The target was a DUF6795 domain-containing protein from Microbulbifer; the sequence used may represent one domain of it. The binding site lay almost entirely on β-strands, where hydrophobic side chains sat alongside charged and polar ones. The binder was a nanobody (VHH). All structures and binding changes described here were computed predictions, not experimental observations.

Target sequence: MAFLNPLKACTFSEMKIRLTLNGEPAAGAKVIRTIDWKDEQVDFFTSDEDGNIDLPAKFESSFTQALPVEFISSQSINVEYKNNNYLIWIYAKRNPGENSEMNGNPINLTCELSDEPKTERKFKSAVKTSCKFI

Starting nanobody: EVQLVESGGGQVETGGSLRLSCQASGSYFSKYKFAWFRQRPGKEREFVATITSKSRTTTYGSSVKGRFTISRDNAKSTVYLQMNSLKPEDTAVYYCYAFTIIYTSWGQGTQVTVSS

Co-folded model of the target and the binder:
């Protein structure tokens, strides 16, 4: 069989996020992650008492599925907190490598929910985020 | 924006089945993703199941996987939760939840009680 090694496409790299609202920890916030490559997938997470949340990496196996000619994983992160909805992250990941969102670096973010998302132009694909990279 | 009304809750014995419905009103039903959450007595709301808009991908909480099925009927603007093999620990208020990247909406909830 097995001339082929399985390849994994990283559709979303691990992100460690600290959420605040007006400088205070956003504890118990509902975090909605949407990842869209081939199929749209949604995960739900809850921040801890300090506003921290770990969004684990997501992989799709290429061995059991054909990779498209061009890899594009659309990512978004939405936070519901105290009856308000905050968009904190939109990115089109065009490199299937882990941590390619941050040029191979671990992704640690602080996100003040009252901040408006802004376009960051540090990479080939612009990210729209209200978060600051650590 | 979308308004959600859940129905189909009630009392059922262990091992029984119920089908919950979530009727959505407002524009753009087909653009929304949907989920069911539940709140057991003394607990926080917990994820039960979700269904996406385009690919209709479904995901389930570990405690209900294999027993519950989420589905949607865009023509009727309705989301369903088929609950089979019910257990007393499934007793909860079940909430329908609609979401897009920028909009979210909760239903008012429907009570499910599973008796021994």
């Amino acid at each position: 069989m097995a001339f082929l090694n399985p390849l994994k496409a990283c559709t979303f790299s691990e992100m460690k996020i600290r959420l605040t609202l007006n400088g205070e920890p956003a504890a118990g916030a509902k975090v909605i992650r949407t990842i869209d490559w081939k199929d749209e997938q949604v995960d739900f997470f809850t921040s801890d008492e300090d506003g921290n949340i770990d969004l684990p990496a997501k992989f799709e196996s290429s061995f059991t599925q054909a990779l498209p000619v061009e890899f594009i994983s659309s990512q978004s992160i939405n936070v519901e907190y105290k009856n308000n909805n905050y968009l904190i992250w939109i990115y089109a990941k065009r490199n299937p490598g882990e941590n390619s969102e941050m040029n191979g670096n671990p992704i640690n973010l602080t996100c003040e929910l009252s901040d408006e998302p802004k376009t960051e132009r540090k990479f080939k694909s612009a990210v729209k985020t209200s978060c600051k990279f650590i | 924006e979308v308004q959600l009304v859940e129905s189909g809750g009630g009392q059922v014995e262990t091992g029984g089945s119920l089908r919950l419905s979530c009727q959505a009103s407002g524009s753009y039903f087909s653009k929304y993703k949907f989920a069911w959450f539940r709140q057991r007595p003394g607990k926080e709301r917990e994820f039960v199941a979700t269904i996406t808009s385009k690919s209709r991908t479904t995901t389930y909480g570990s405690s209900v996987k294999g027993r519950f099925t989420i589905s949607r009927d865009n023509a009727k603007s309705t989301v369903y939760l088929q609950m089979n093999s019910l257990k007393p620990e499934d007793t909860a208020v079940y909430y329908c939840y609609a979401f897009t990247i920028i909009y979210t909406s909760w239903g008012q909830g429907t009570q499910v009680t599973v008796s021994s």

In the starting model, binder A35, F37, F47, T50, Y97 and F99 gathered around target F44, and the last two also reached target I32. Binder K33 formed a salt bridge with target E40, while binder Y97 and W106 hydrogen-bonded to target E80. Each round altered the best design so far, called the parent, and was judged against it.

## Round 1: Y103->D

Binder Y103, in CDR3, only grazed target N85. The change Y103->D was predicted to be very harmful and was dropped. The variant could not be placed reliably on the target. So slight a contact did not explain this, although the tyrosine may have supported the loop's shape.

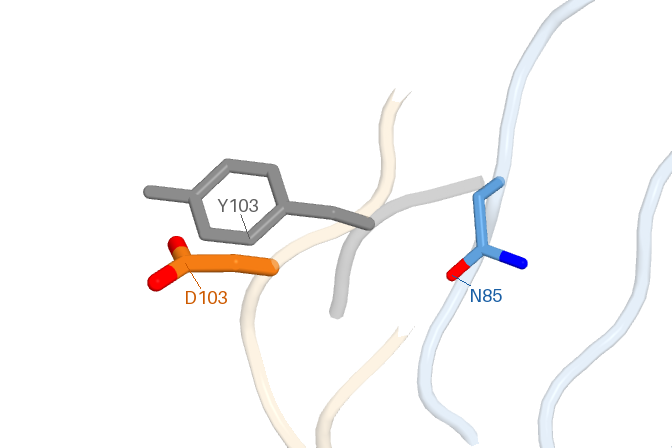
Y103->D beside target N85, with the old side chain in gray, the new one in orange and the target residue in blue. These views use one predicted model apiece and draw its polar contacts as dashes; a bond that most other predictions lack is treated as absent in the text.

## Round 2: A35->L and T104->H

A35->L enlarged a CDR1 residue resting against target F44, and T104->H replaced a CDR3 residue lightly touching target I32, N78, E80 and N85. Together they were strongly harmful in the prediction, and the parent stood. No dependable complex emerged. Either larger side chain might have crowded the interface, but their effects could not be separated.

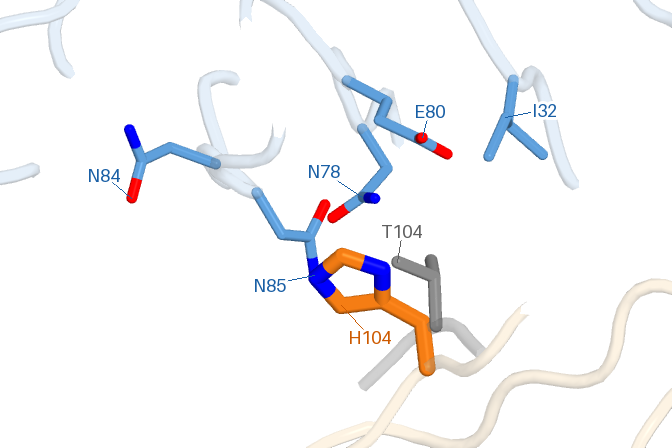
T104->H, with the variant overlaid on the parent's pose, among target I32, N78, E80, N84 and N85.

## Round 3: T57->I

In CDR2, binder T57 hydrogen-bonded to the backbone of target E40. Modelling found T57->I very harmful, so it was discarded. The binding arrangement became uncertain. Isoleucine lacks a hydroxyl and adds nonpolar bulk, which may have fitted poorly beside the target's polar backbone.

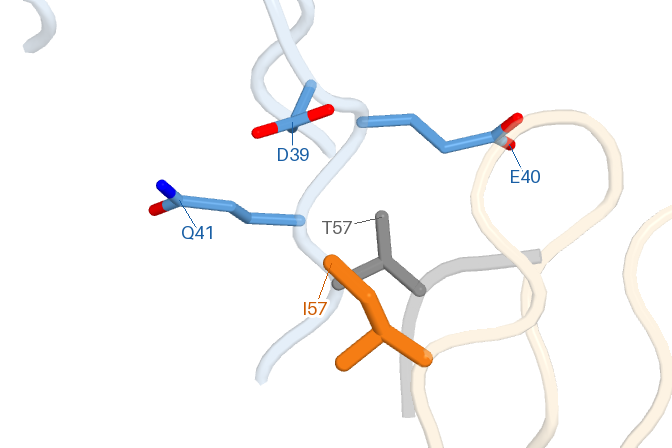
T57->I near target D39, E40 and Q41.

## Round 4: S53->D

Binder S53, also in CDR2, made marginal contact with target E40. S53->D was predicted to be helpful, and this variant became the parent. The aspartate lay close to the like-charged target E40, so local chemistry did not explain the gain. Elsewhere, binder T104 gained hydrogen bonds to target E80 and N85, and binder Y97 met target K30, while binder I102 lost its backbone bond to target N85. The benefit may have come from this wider adjustment.

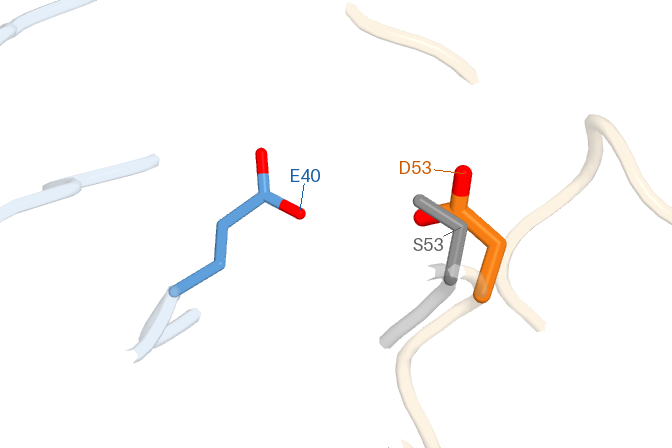
S53->D beside target E40.

## Round 5: F99->L

The ring of binder F99, in CDR3, lay against target I32, V42 and F44. F99->L came out as highly harmful to predicted binding and was rejected. The model gave no trustworthy placement. Leucine remains hydrophobic but is smaller and branched, and probably could not cover the patch as a flat ring did.

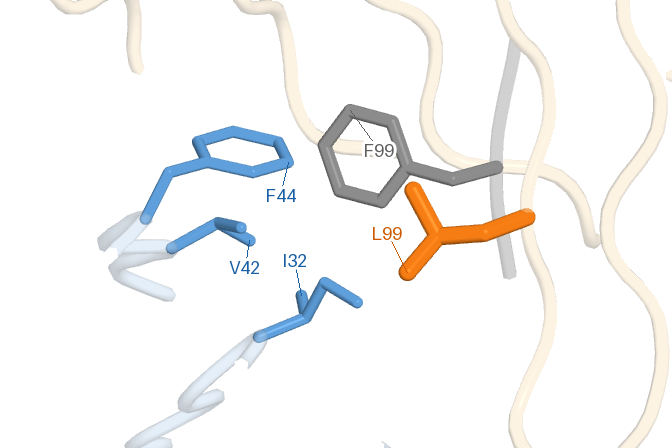
F99->L with target I32, V42 and F44.

## Round 6: F99->E

F99->E substituted an acid for the same ring over target I32, V42 and F44. The predicted effect was severely harmful, and the parent was kept. No bound orientation was well supported. Burying a carboxylate against nonpolar side chains would likely cost hydration with little in return.

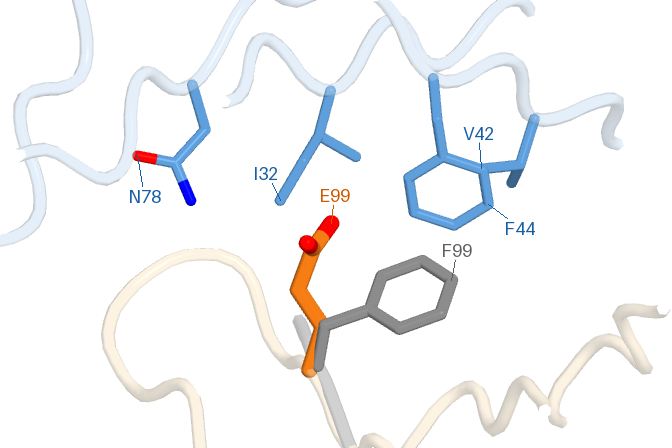
F99->E, superimposed on the parent's pose, with target I32, V42, F44 and N78.

## Round 7: F99->M

F99->M put a flexible, hydrophobic chain in place of the phenylalanine contacting target I32, V42 and F44. It too was computed to be very harmful, so F99 stayed. Again the complex was poorly defined. Together, the three replacements suggested that this position needed the shape of an aromatic ring as well as hydrophobicity.

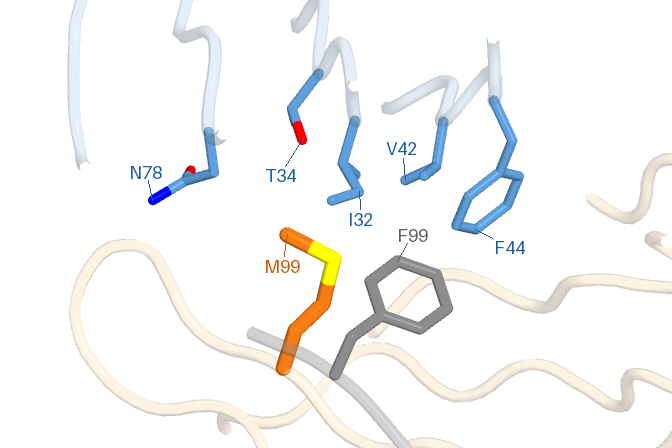
F99->M among target I32, T34, V42, F44 and N78.

## Round 8: T100->S

T100->S removed a methyl group from a CDR3 residue that just reached target N78. The change was predicted to be harmful and was not retained. Serine kept the faint contact. Binder K54, S55 and I101 gained interactions with target D36, E40 and L87, respectively, but binder Y97 lost its packing against target K30, as did binder I102 against target L87. These mixed shifts gave no clear explanation; threonine's branching may have steadied the loop.

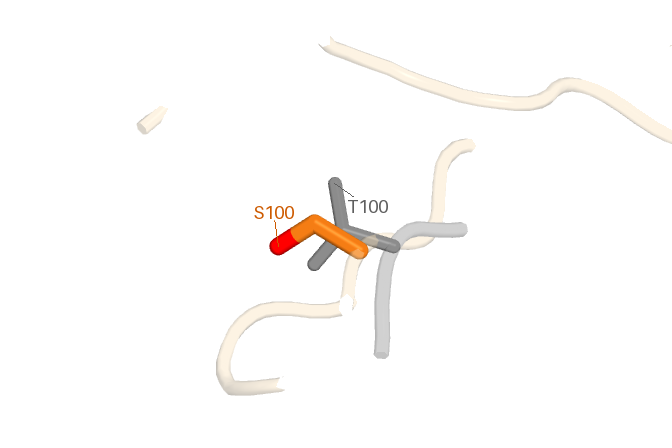
T100->S, with no target residue near enough to be drawn.

## Round 9: S55->A

In the parent, CDR2 residue S55 brushed target D39 and E40. The prediction for S55->A was harmful, leaving the parent in place. Alanine made no persistent target contact, and binder F37 and Y97 both lost their packing against target K30. A polar side chain may have suited this acidic edge better, though the link to the distant losses was unclear.

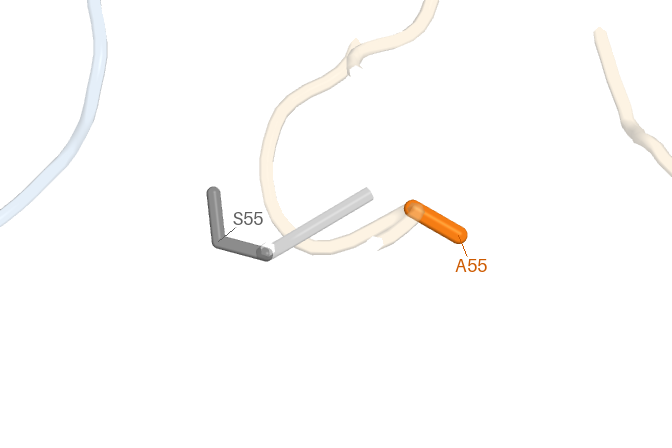
S55->A, with the parent binder overlaid on the new pose and no target residue close enough to show.

## Round 10: K33->N

Binder K33, in CDR1, lay against target E40 and V42 and formed a salt bridge with the former. K33->N was predicted to be harmless but brought no clear gain, so lysine was retained. Asparagine only skimmed both residues, and binder Y97 lost packing with target K30 and I32. The salt bridge thus seemed dispensable, perhaps because the cost of desolvating its charges offset their attraction.

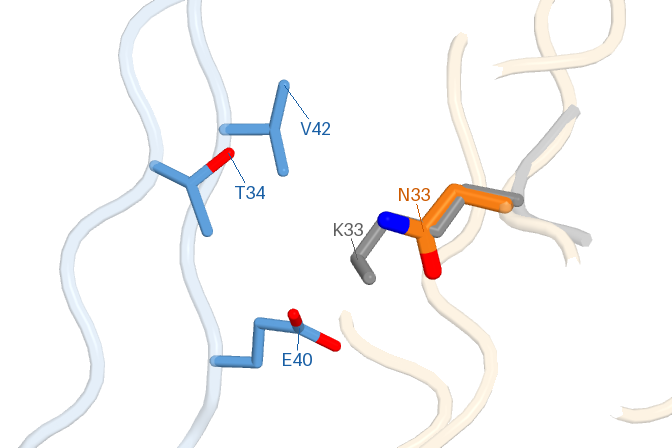
K33->N near target T34, E40 and V42.

## Round 11: K33->E and Y97->R

K33->E reversed the binder charge paired with target E40. Alongside it, Y97->R replaced a CDR3 ring that contacted target K30, I32 and F44 and hydrogen-bonded to target E80. The pair was very harmful in the model and was abandoned. No reliable complex was obtained. Glutamate may have repelled target E40, and arginine may have suited neither the hydrophobic patch nor target K30, but neither change was tested alone.

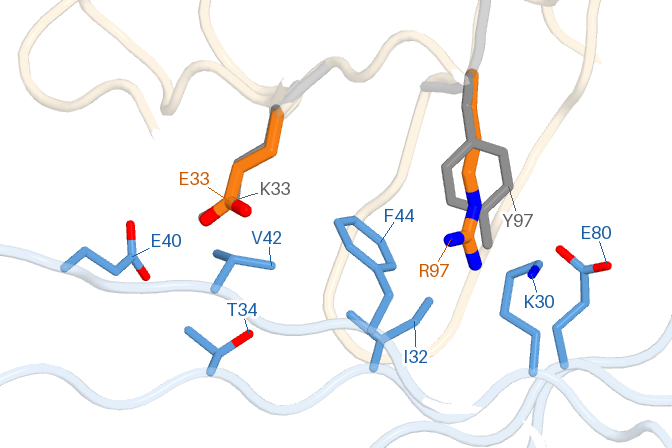
Y97->R and K33->E, laid onto the parent's pose, with target K30, I32, T34, E40, V42, F44 and E80.

## Round 12: T104->N

Binder T104 now hydrogen-bonded to target E80 and N85 and also rested against N85. T104->N was predicted to be strongly harmful and was set aside. Asparagine kept the packing but lost both bonds. Binder Y97 and W106 lost packing with target K30, and binder I102 with target L87. A new salt bridge from binder K54 to target D36 and a backbone bond from binder I101 to target N78 apparently did not compensate. Threonine's compact, branched shape may have helped seat CDR3.

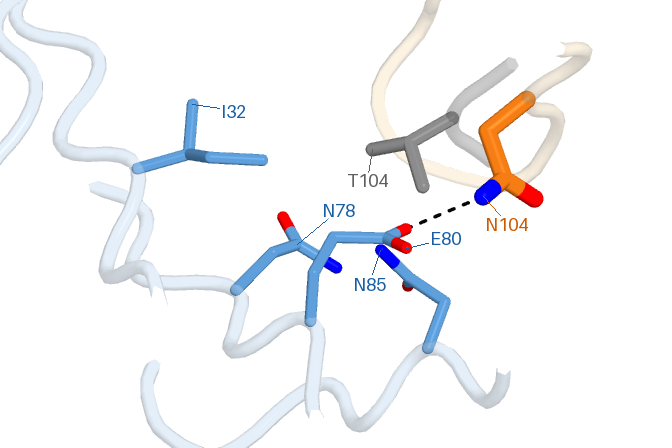
T104->N with target I32, N78, E80 and N85.

## Round 13: Y97->F

Y97->F removed the hydroxyl from the binder tyrosine that hydrogen-bonded to target E80 and lay against target K30, I32 and F44. Computation showed a helpful effect, and the change was carried forward with D53. Phenylalanine kept the contacts with target I32 and F44. The binder backbone gained hydrogen bonds from T100 to target N78 and from I101 and I102 to target N85. Meanwhile, binder T104 lost its bonds to target E80 and N85, and binder I102 its packing with target L87. Losing the hydroxyl may have let CDR3 settle more favorably while the ring preserved the hydrophobic contact.

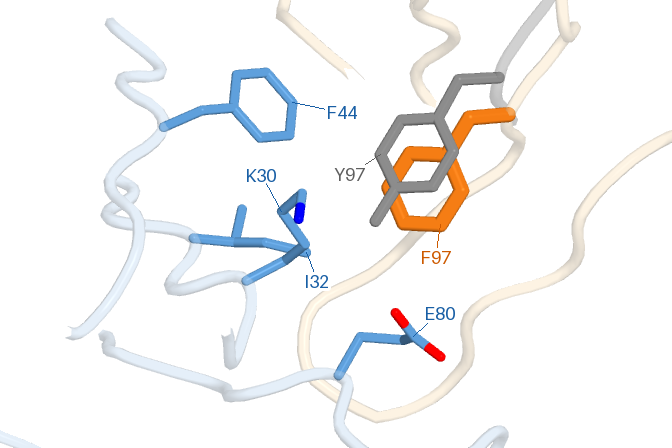
Y97->F among target K30, I32, F44 and E80.

## Round 14: S55->N

S55->N placed a larger polar group where binder S55 had lightly touched target D39 and E40. Its predicted effect was essentially neutral, and the parent was unchanged. Asparagine grazed only target D39. Binder F97 gained packing with target E80, while binder T57 lost its bond to the target E40 backbone. The contrast with alanine was consistent with a preference for polarity here.

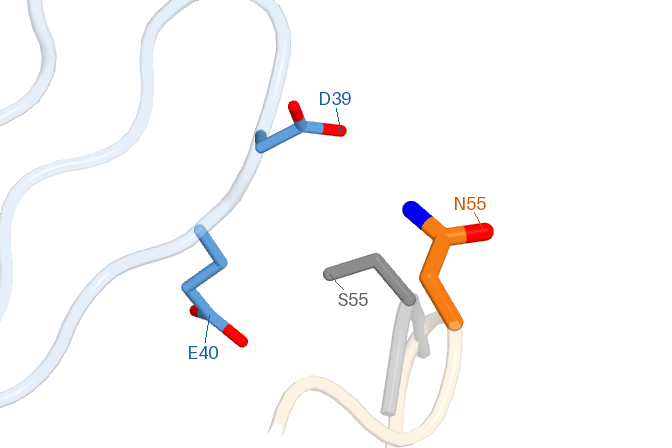
S55->N beside target D39 and E40.

## Round 15: T52->L and I102->T

T52->L altered a CDR2 residue lying against target E40, and I102->T a CDR3 residue whose backbone bonded to target N85. The combination was predicted to be helpful, and both changes were kept. Leucine contacted target V42 as well as E40, and threonine preserved the backbone bond. Binder R45 and I101 gained backbone bonds to target K30 and N78, respectively, and binder F97 met target E80, while binder T57 lost its bond to target E40. Leucine may have extended the hydrophobic contact and threonine may have suited the polar surroundings, but neither could be credited alone.

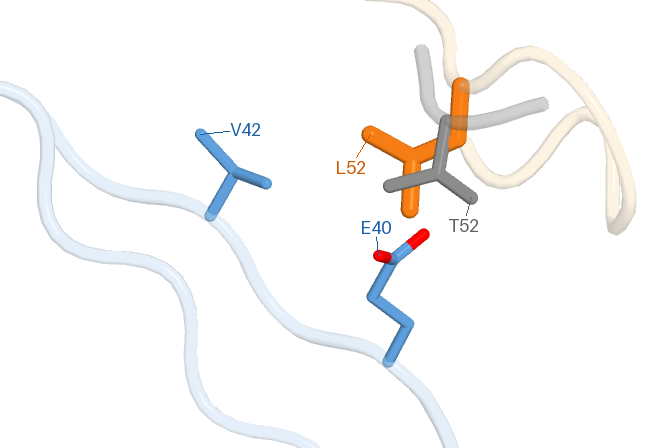
T52->L with target E40 and V42.

## The resulting design

The best design overall carried T52->L, S53->D, Y97->F and I102->T. It was predicted to bind far better than the starting nanobody, and its interface was modelled with confidence.

Final nanobody: EVQLVESGGGQVETGGSLRLSCQASGSYFSKYKFAWFRQRPGKEREFVATILDKSRTTTYGSSVKGRFTISRDNAKSTVYLQMNSLKPEDTAVYYCFAFTITYTSWGQGTQVTVSS

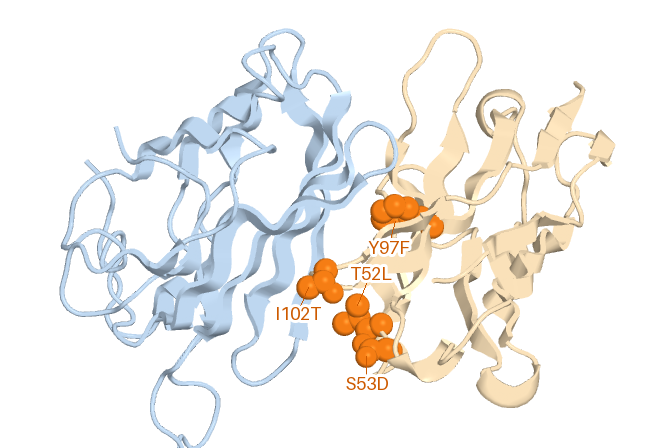
The final complex, with the target in pale blue, the binder in pale orange and side chains differing from the start as orange spheres.

The predictions favored a binder that covered target I32, V42 and F44 with closely fitting, largely nonpolar side chains. Binder F97 and F99 supplied the central rings, supported by A35, F37, F47 and T50 around target F44 and by L52 at target V42. Phenylalanine was preferred over tyrosine at binder position 97, and over leucine, methionine or glutamate at 99.

Around this core, the favored design bonded the backbone of binder residues 100 to 102 to target N78 and N85, and binder W106 to target E80. Threonine was preferred at binder positions 57, 100 and 104, perhaps for its shape, since the hydrogen bonds of T57 and T104 were absent from the final model. Binder position 33 accepted lysine or asparagine, and 55 serine or asparagine but not alanine. Aspartate was favored at 53 and strongly disfavored in place of Y103, neither for a reason evident from its own contacts. The predictions also argued against the paired enlargement of binder positions 35 and 104, and against the paired charge changes at 33 and 97.